Designing a minibinder against a hydrolase-like protein from Bacteroidota

The surface this binder covers on its target, a hydrolase-like protein from Bacteroidota, is made of helices and neighbouring loops, with hydrophobic side chains set among charged ones. The binder is a helical miniprotein of 92 residues. All structures and binding outcomes here come from computation, not measurement.

Target sequence: METTKTIAVDFDGTIVENAYPGIGKPMLFAFDTLKKLQQEGNRLILWTYRSGARLDEAVQFCKDNGITFYAINKSYPEEVLSEEISRKINADIFIDDRDVRGMMGWGEIYQILGSSAEKSPTLKQKRSKPARNKTKKSFMSRIEELFKDENA

Starting binder sequence: MSAKEAFREILEIYFEDEDSEDAEPFEDSFEDLYKYLKDNKPKLSDEEIKREIRDFYRFMKGYAEKNDLDIDLNEEFFEILLKLLKKLLKNQ

Backbone model:
Amino acid sequence: METTKTIAVDFDGTIVENAYPGIGKPMLFAFDTLKKLQQEGNRLILWTYRSGARLDEAVQFCKDNGITFYAINKSYPEEVLSEEISRKINADIFIDDRDVRGMMGWGEIYQILGSSAEKSPTLKQKRSKPARNKTKKSFMSRIEELFKDENA
Amino acid sequence: MSAKEAFREILEIYFEDEDSEDAEPFEDSFEDLYKYLKDNKPKLSDEEIKREIRDFYRFMKGYAEKNDLDIDLNEEFFEILLKLLKKLLKNQ
């Protein structure tokens, strides 16, 4: 059973290095991960302290990098914010650098979220070549040979 | 040889497969990793470098499992990535 999740993602310090009010460099693997998560059927919400022009800039930056969000600072696109609506958005997962453990690497995030979404059986049949038992040393010799071609 | 080409060759040897298409999902991310490490090397400790390389390794594992790629991504492969990137960074 495939599970669709709504994932709230912060911007500064999470998708990009924090350089507010400017936009820092993309965090390693952030956009690759976000694109793959979205392709897998998840809904991405941008949940950021940015507002006004600074928010517009962040949204456009993500769009230029291939990410269009399901909603921005809202639980869903049609939500109309008011004093009667909780300021905390309704999402299944929150990715934010202000986690008690700090910012997790985007590769690890994808490993956790992408892998669990597919529910691989423990007996899954891979189209595999024979296991690389005793070839471990032969394999390393081939790798070392590749590095020997680097005289620089 | 470019970083992307070296990475592709490592994967071809590791997978015992001439099908470099298995490397294509990772080549841009590997290039991004290499450029990041190259640009920041004087500021990064060995452990910070290792952490970023391990994160790329985890990205590969997630993708390989999701797409049912028949590759054994273990600590041996992680060590190969370390060796490759250290070699590439020394050639600056």

Each variant makes one or more swaps in the binder and is compared with the running best, initially the starting design.

Variant 1. What does Phe15Arg + Asp17Glu + Lys66Val do? Prediction: It scores far below the starting design. In helix 3, Val66 still touches target Glu40 and adds Gly114, but lacks lysine's complementary charge. In a loop, Arg15 gains a backbone hydrogen bond to target Arg132, while position 17 stays unengaged. Binder Ile10 also loses target Leu146. No single swap can be blamed.

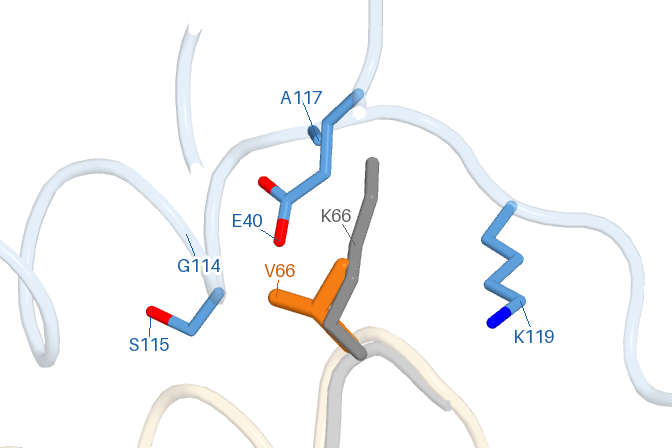
Lys66Val near target Glu40, Gly114, Ser115, Ala117 and Lys119, with the old binder laid onto the new pose (old side chain gray, new orange, target blue). Dashes in these pictures mark polar contacts in a single prediction; only those that persist from model to model count as bonds in the text.

Variant 2. How does Ala6Glu + Asp55Asn + Leu84Gln fare? Prediction: Predicted binding is weaker. Asp55 in helix 3 hydrogen-bonds to the backbone of target Trp106, Gly107 and Glu108, whereas Asn55 keeps only the Gly107 bond. Position 6 loses a marginal contact with target Leu146, and position 84 moves from target Phe147 to Leu146. The binder shifts, shedding hydrophobic contacts along helix 1.

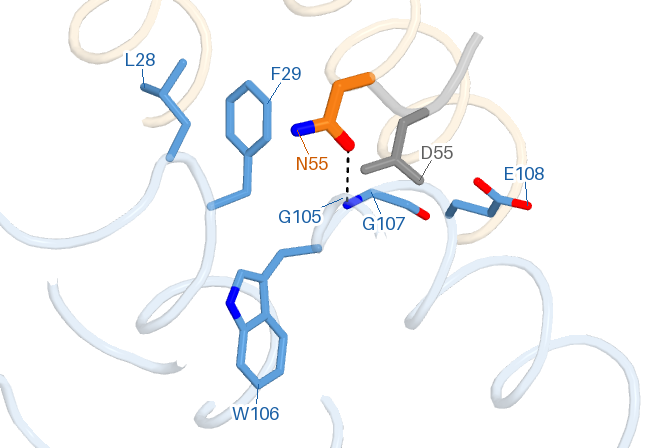
Asp55Asn with target Leu28, Phe29 and Gly105 to Glu108.

Variant 3. What follows from Phe59Glu + Lys83Phe? Prediction: The pair is predicted to impair binding greatly. Phe59 in helix 3 lies against target Asp32, Lys36, Gly107 and Tyr110, and Lys83 in helix 4 forms a salt bridge with target Glu144. The variant cannot be placed reliably, so its contacts are unknown. Replacing a packed ring with an acid near target Asp32 is plausibly costly.

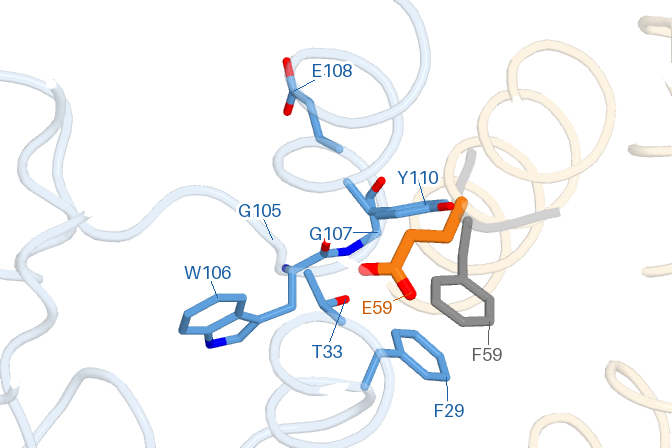
Phe59Glu laid onto the earlier pose, with target Phe29, Thr33, Gly107 and Tyr110.

Variant 4. What about Asp55Asn alone? Prediction: It is far inferior by the score. No dependable binding arrangement emerges. Asparagine is about the size of aspartate but is neutral, with a hydrogen-bond donor replacing an acceptor. The backbone NH groups of target Trp106 to Glu108, at the start of a helix, probably need the charged carboxylate as a cap.

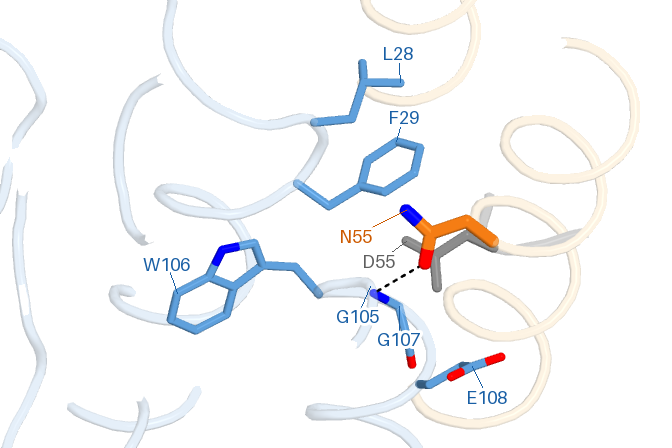
Asp55Asn beside target Leu28, Phe29 and Gly105 to Glu108.

Variant 5. How does Glu52His compare? Prediction: It is predicted to improve binding. Glu52 in helix 3 only grazes target Leu28 and Phe29, while His52 rests against Leu28. A ring probably suits this hydrophobic spot better than an acid. Binder Tyr14 and Glu16 also gain contact with target Lys134. His52 is carried forward.

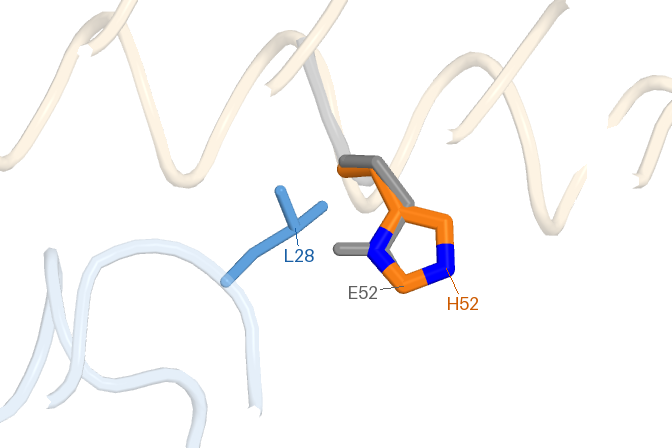
Glu52His with target Leu28.

Variant 6. What is the effect of Asp55Asn + Asp70Lys? Prediction: Predicted binding is much weaker. Asn55 bonds to the backbone of target Gly107 and Glu108 but loses Trp106, consistent with a poorer cap. Loop position 70, its charge reversed, moves from target Lys126 to Ser128.

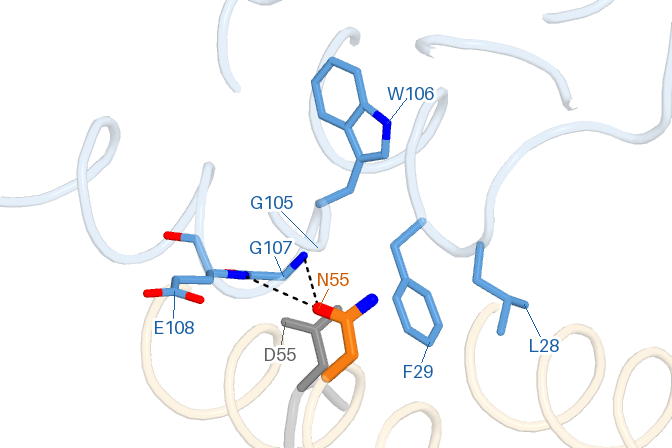
Asp55Asn near target Leu28, Phe29 and Gly105 to Glu108.

Variant 7. Where does Glu9Leu + Lys66Arg + Ile80Asp land? Prediction: It scores above the running best. Arg66 keeps the salt bridge to target Glu40 and now lies against Tyr110, bonding to its backbone, perhaps because arginine spreads its donors more widely. Leu9 in helix 1 touches target Arg142 as well as Leu146, and position 80 in helix 4 stays against target Phe139. The pose shifts, with binder Ile10 and Leu84 leaving target Phe147. Credit cannot be divided, and all three swaps are kept.

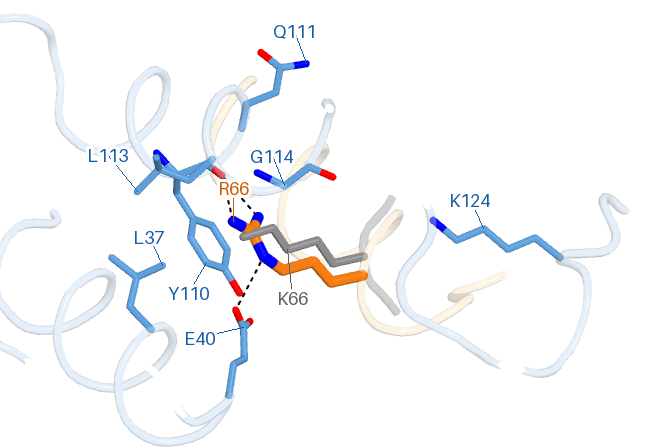
Lys66Arg with target Leu37, Glu40, Tyr110 and Gly114.

Variant 8. What happens with Leu33Val + Asp72His? Prediction: It scores far below the running best. In helix 2, Val33 keeps target Phe29 and adds Leu28, while His72 loses the loop contact Asp72 makes with target Lys129. Removing an acid near that lysine may matter, but the contacts do not explain so large a drop.

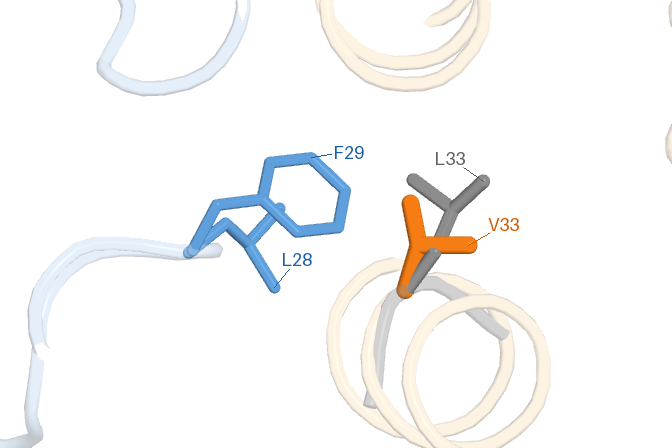
Leu33Val with target Leu28 and Phe29.

Variant 9. How does Asp55Asn + Lys83Glu + Lys87Phe perform? Prediction: These swaps are predicted to impair binding severely. They remove the carboxylate at position 55 and the charge that pairs Lys87 with target Glu144; Lys83 only brushes target Met140. The new placement is too uncertain to read, and Asp55Asn could suffice to explain the loss.

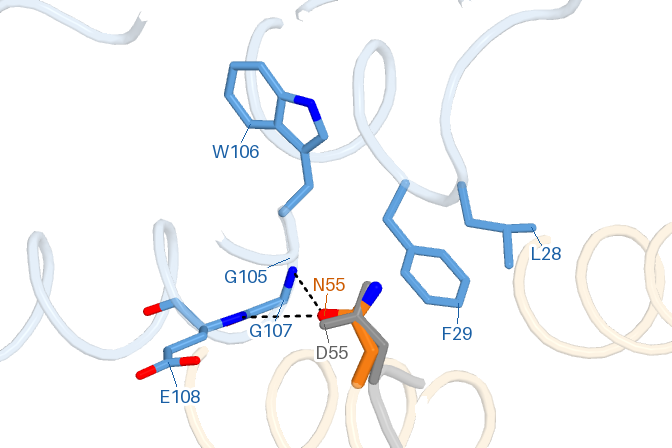
Asp55Asn alongside target Leu28, Phe29 and Gly105 to Glu108.

Variant 10. And Lys41Leu + Asp55Asn? Prediction: By the score it is far inferior. Again the binder finds no convincing position. Lys41 in helix 2 has no lasting target contact, so suspicion falls on disrupting the bonds from Asp55 to the target backbone.

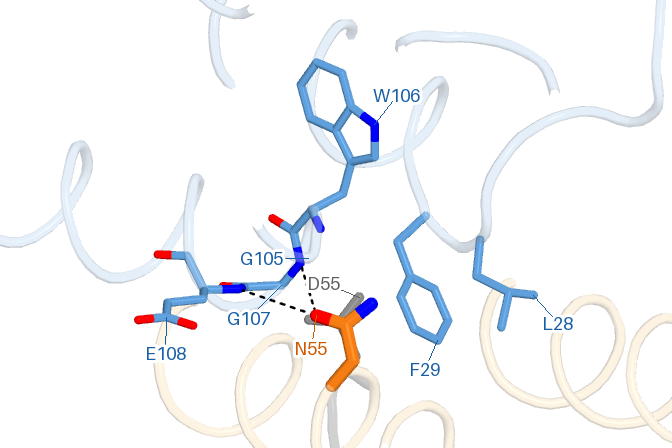
Asp55Asn and target Leu28, Phe29 and Gly105 to Glu108.

Variant 11. What does Glu48Asp do? Prediction: Predicted binding is essentially unchanged. Neither acid engages the target from this helix 3 position, which probably makes their difference in length unimportant. The swap is not kept.

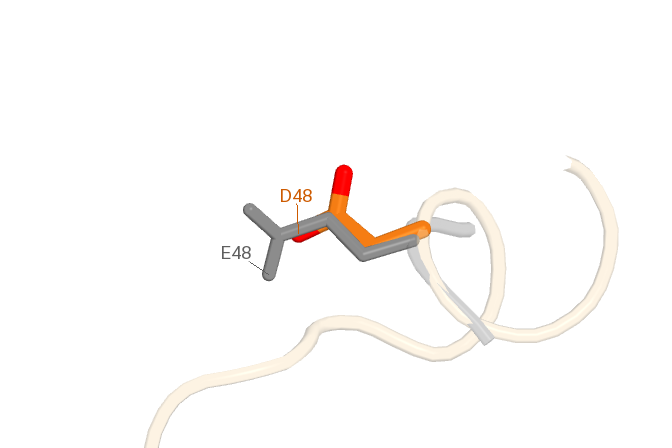
Glu48Asp, with no target residue close enough to draw.

Variant 12. How does Lys83Glu fare? Prediction: It scores about level with the running best and is set aside. A glancing contact with target Met140 disappears, suggesting that position 83 contributes little. Binder Asp72 also loses target Lys129, so that loss alone is unlikely to explain variant 8.

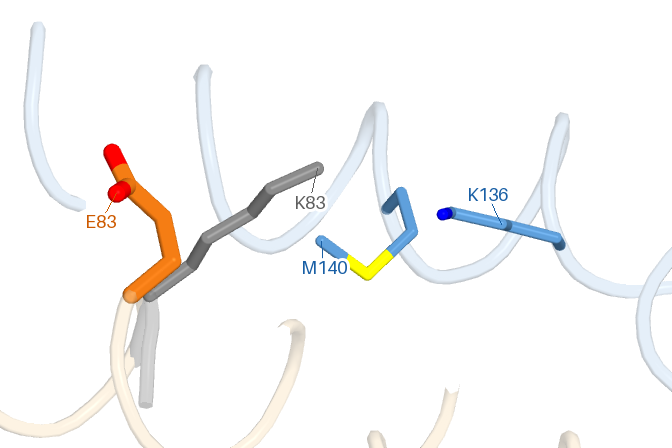
Lys83Glu with target Lys136 and Met140.

Variant 13. What comes of Glu16Asp + Arg66Asn + Asp70Lys? Prediction: The combination is predicted to impair binding. Asn66 hydrogen-bonds to target Glu40, Tyr110 and the Ser116 backbone, but cannot form arginine's salt bridge. Lys70 gives up the salt bridge and backbone bond that Asp70 now makes with target Arg127. Position 16 stays marginal, and the binder shifts. Lost charge pairing is a plausible cause, though no swap is isolated.

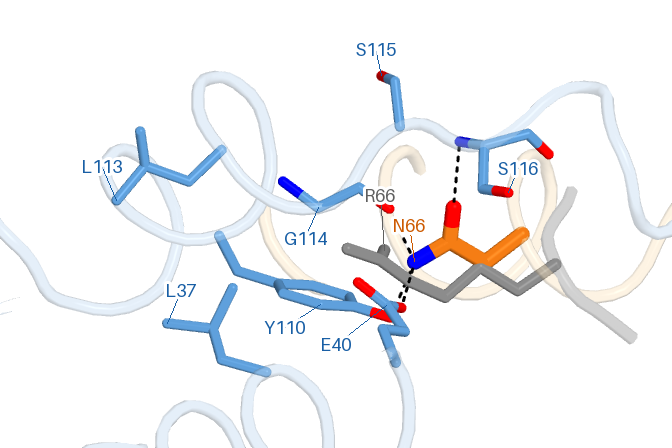
Arg66Asn with target Leu37, Glu40, Tyr110 and Ser116.

Variant 14. How does Asp32Ile + Arg58His + Asn91Met compare? Prediction: The score hardly moves. Binder Ile32 removes an acid close to the target's own Asp32 and meets target Phe29. His58 loses the salt bridge to target Glu108 but hydrogen-bonds to Gln111, and Met91 drops a faint contact with target Glu150. Binder Ser29, Leu33 and Asp55 leave target Phe29. Gains and losses may cancel, and the running best stands.

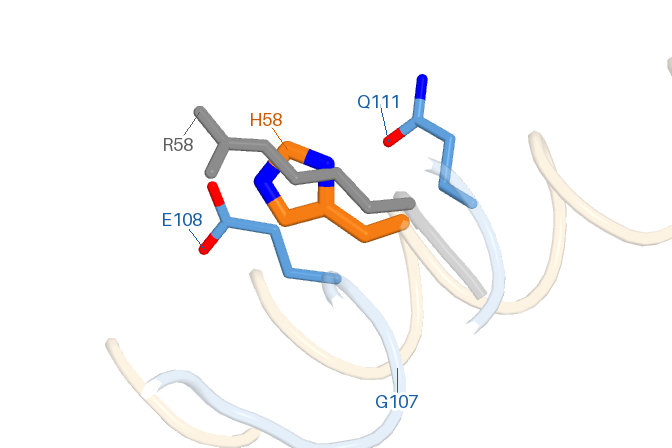
Arg58His with target Gly107, Glu108 and Gln111.

Variant 15. What about Pro25Phe + Arg58Tyr? Prediction: Predicted binding is stronger. In helix 3, Tyr58 stays against target Glu108 without arginine's salt bridge or its Gln111 contact. In helix 2, Phe25 loses proline's slight touch on target Lys36. Neighbours rearrange: binder Leu33 moves from target Phe29 to Leu28, binder Phe59 gains Phe29, and binder Lys61 reaches Gln111, while binder Ser29 and His52 lose packing. The benefit may be indirect, since the swapped residues' contacts do not explain it. Both swaps are carried forward.

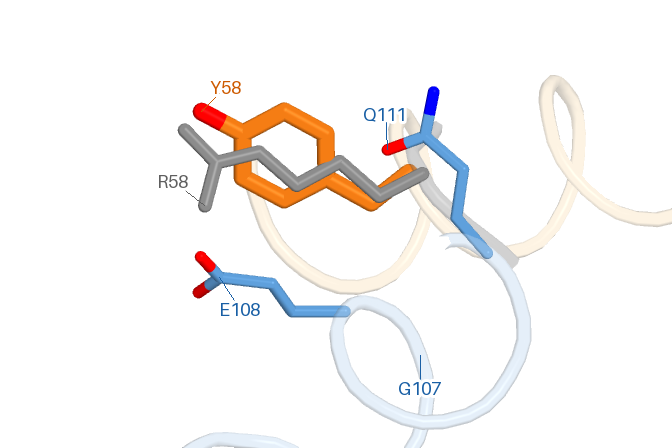
Arg58Tyr with target Gly107, Glu108 and Gln111.

Variant 16. Where does Lys83Glu + Lys87Phe land? Prediction: It scores about the same as the running best. Glu83 removes a positive charge near target Lys136 and touches Met140. Phe87 keeps target Phe147 and spreads over Met140, Ile143 and Glu144. The extra packing brings no computed advantage, and neither swap is kept.

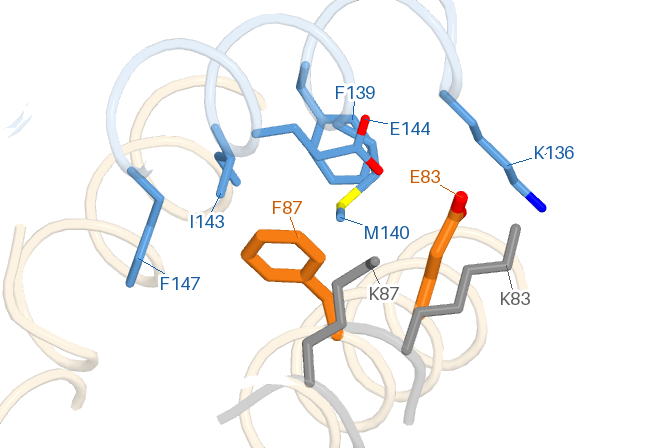
Lys83Glu + Lys87Phe with target Lys136, Met140, Ile143, Glu144 and Phe147.

Variant 17. What does Lys41Leu do alone? Prediction: It leaves predicted binding much as it is, and is not adopted. Neither side chain holds onto the target, although binder Asp80 loses a salt bridge to target Lys136. This supports Asp55Asn as the cause of the drop in variant 10.

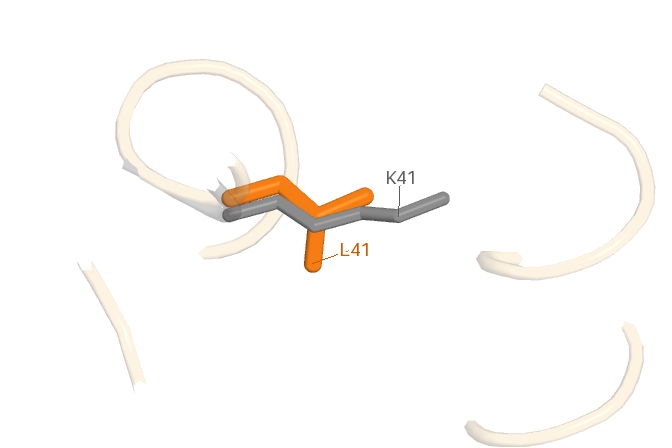
Lys41Leu, with no target residue near enough to show.

The overall best is variant 15, which scores far above the start and has a confidently predicted interface. It carries Glu9Leu + Pro25Phe + Glu52His + Arg58Tyr + Lys66Arg + Ile80Asp.

Final binder sequence: MSAKEAFRLILEIYFEDEDSEDAEFFEDSFEDLYKYLKDNKPKLSDEEIKRHIRDFYYFMKGYAERNDLDIDLNEEFFEDLLKLLKKLLKNQ

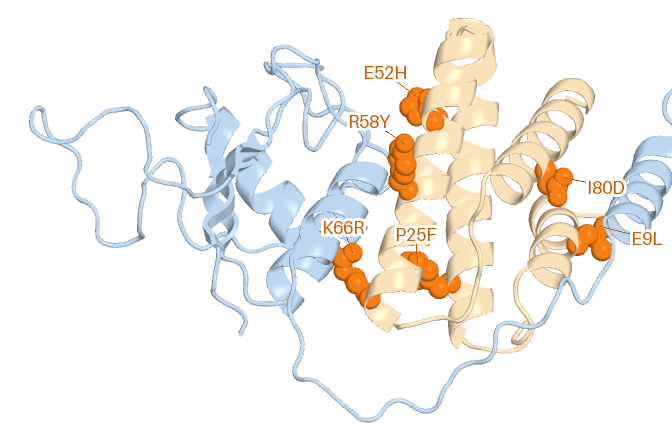
The final complex, with the target pale blue, the binder pale orange and side chains that differ from the start as orange spheres.

Against this target, the predictions favor above all an aspartate at binder position 55, capping the backbone of target Trp106 to Glu108. Also in helix 3, they favor aromatic rings at 56 and 59 against target Phe29, and arginine at 66 reaching target Glu40 and Tyr110, although these rest on contacts or combined swaps. Histidine is preferred to glutamate at 52, and tyrosine at 58 is favored together with phenylalanine at 25.

In the final model, hydrophobic binder residues at 33 and 36 cover target Leu28, and those at 9, 10, 13, 84 and 88 cover target Phe139, Ile143 and Phe147. Binder acids at 70, 72, 76 and 80 face target Arg127, Lys129 and Lys136. The swaps tried at 41, 48, 83 and 87 offer no evident gain. The predictions argue most clearly against asparagine at 55 and, less certainly, against an acid at 59, a short neutral side chain at 66, lysine at 70, and Leu33Val + Asp72His.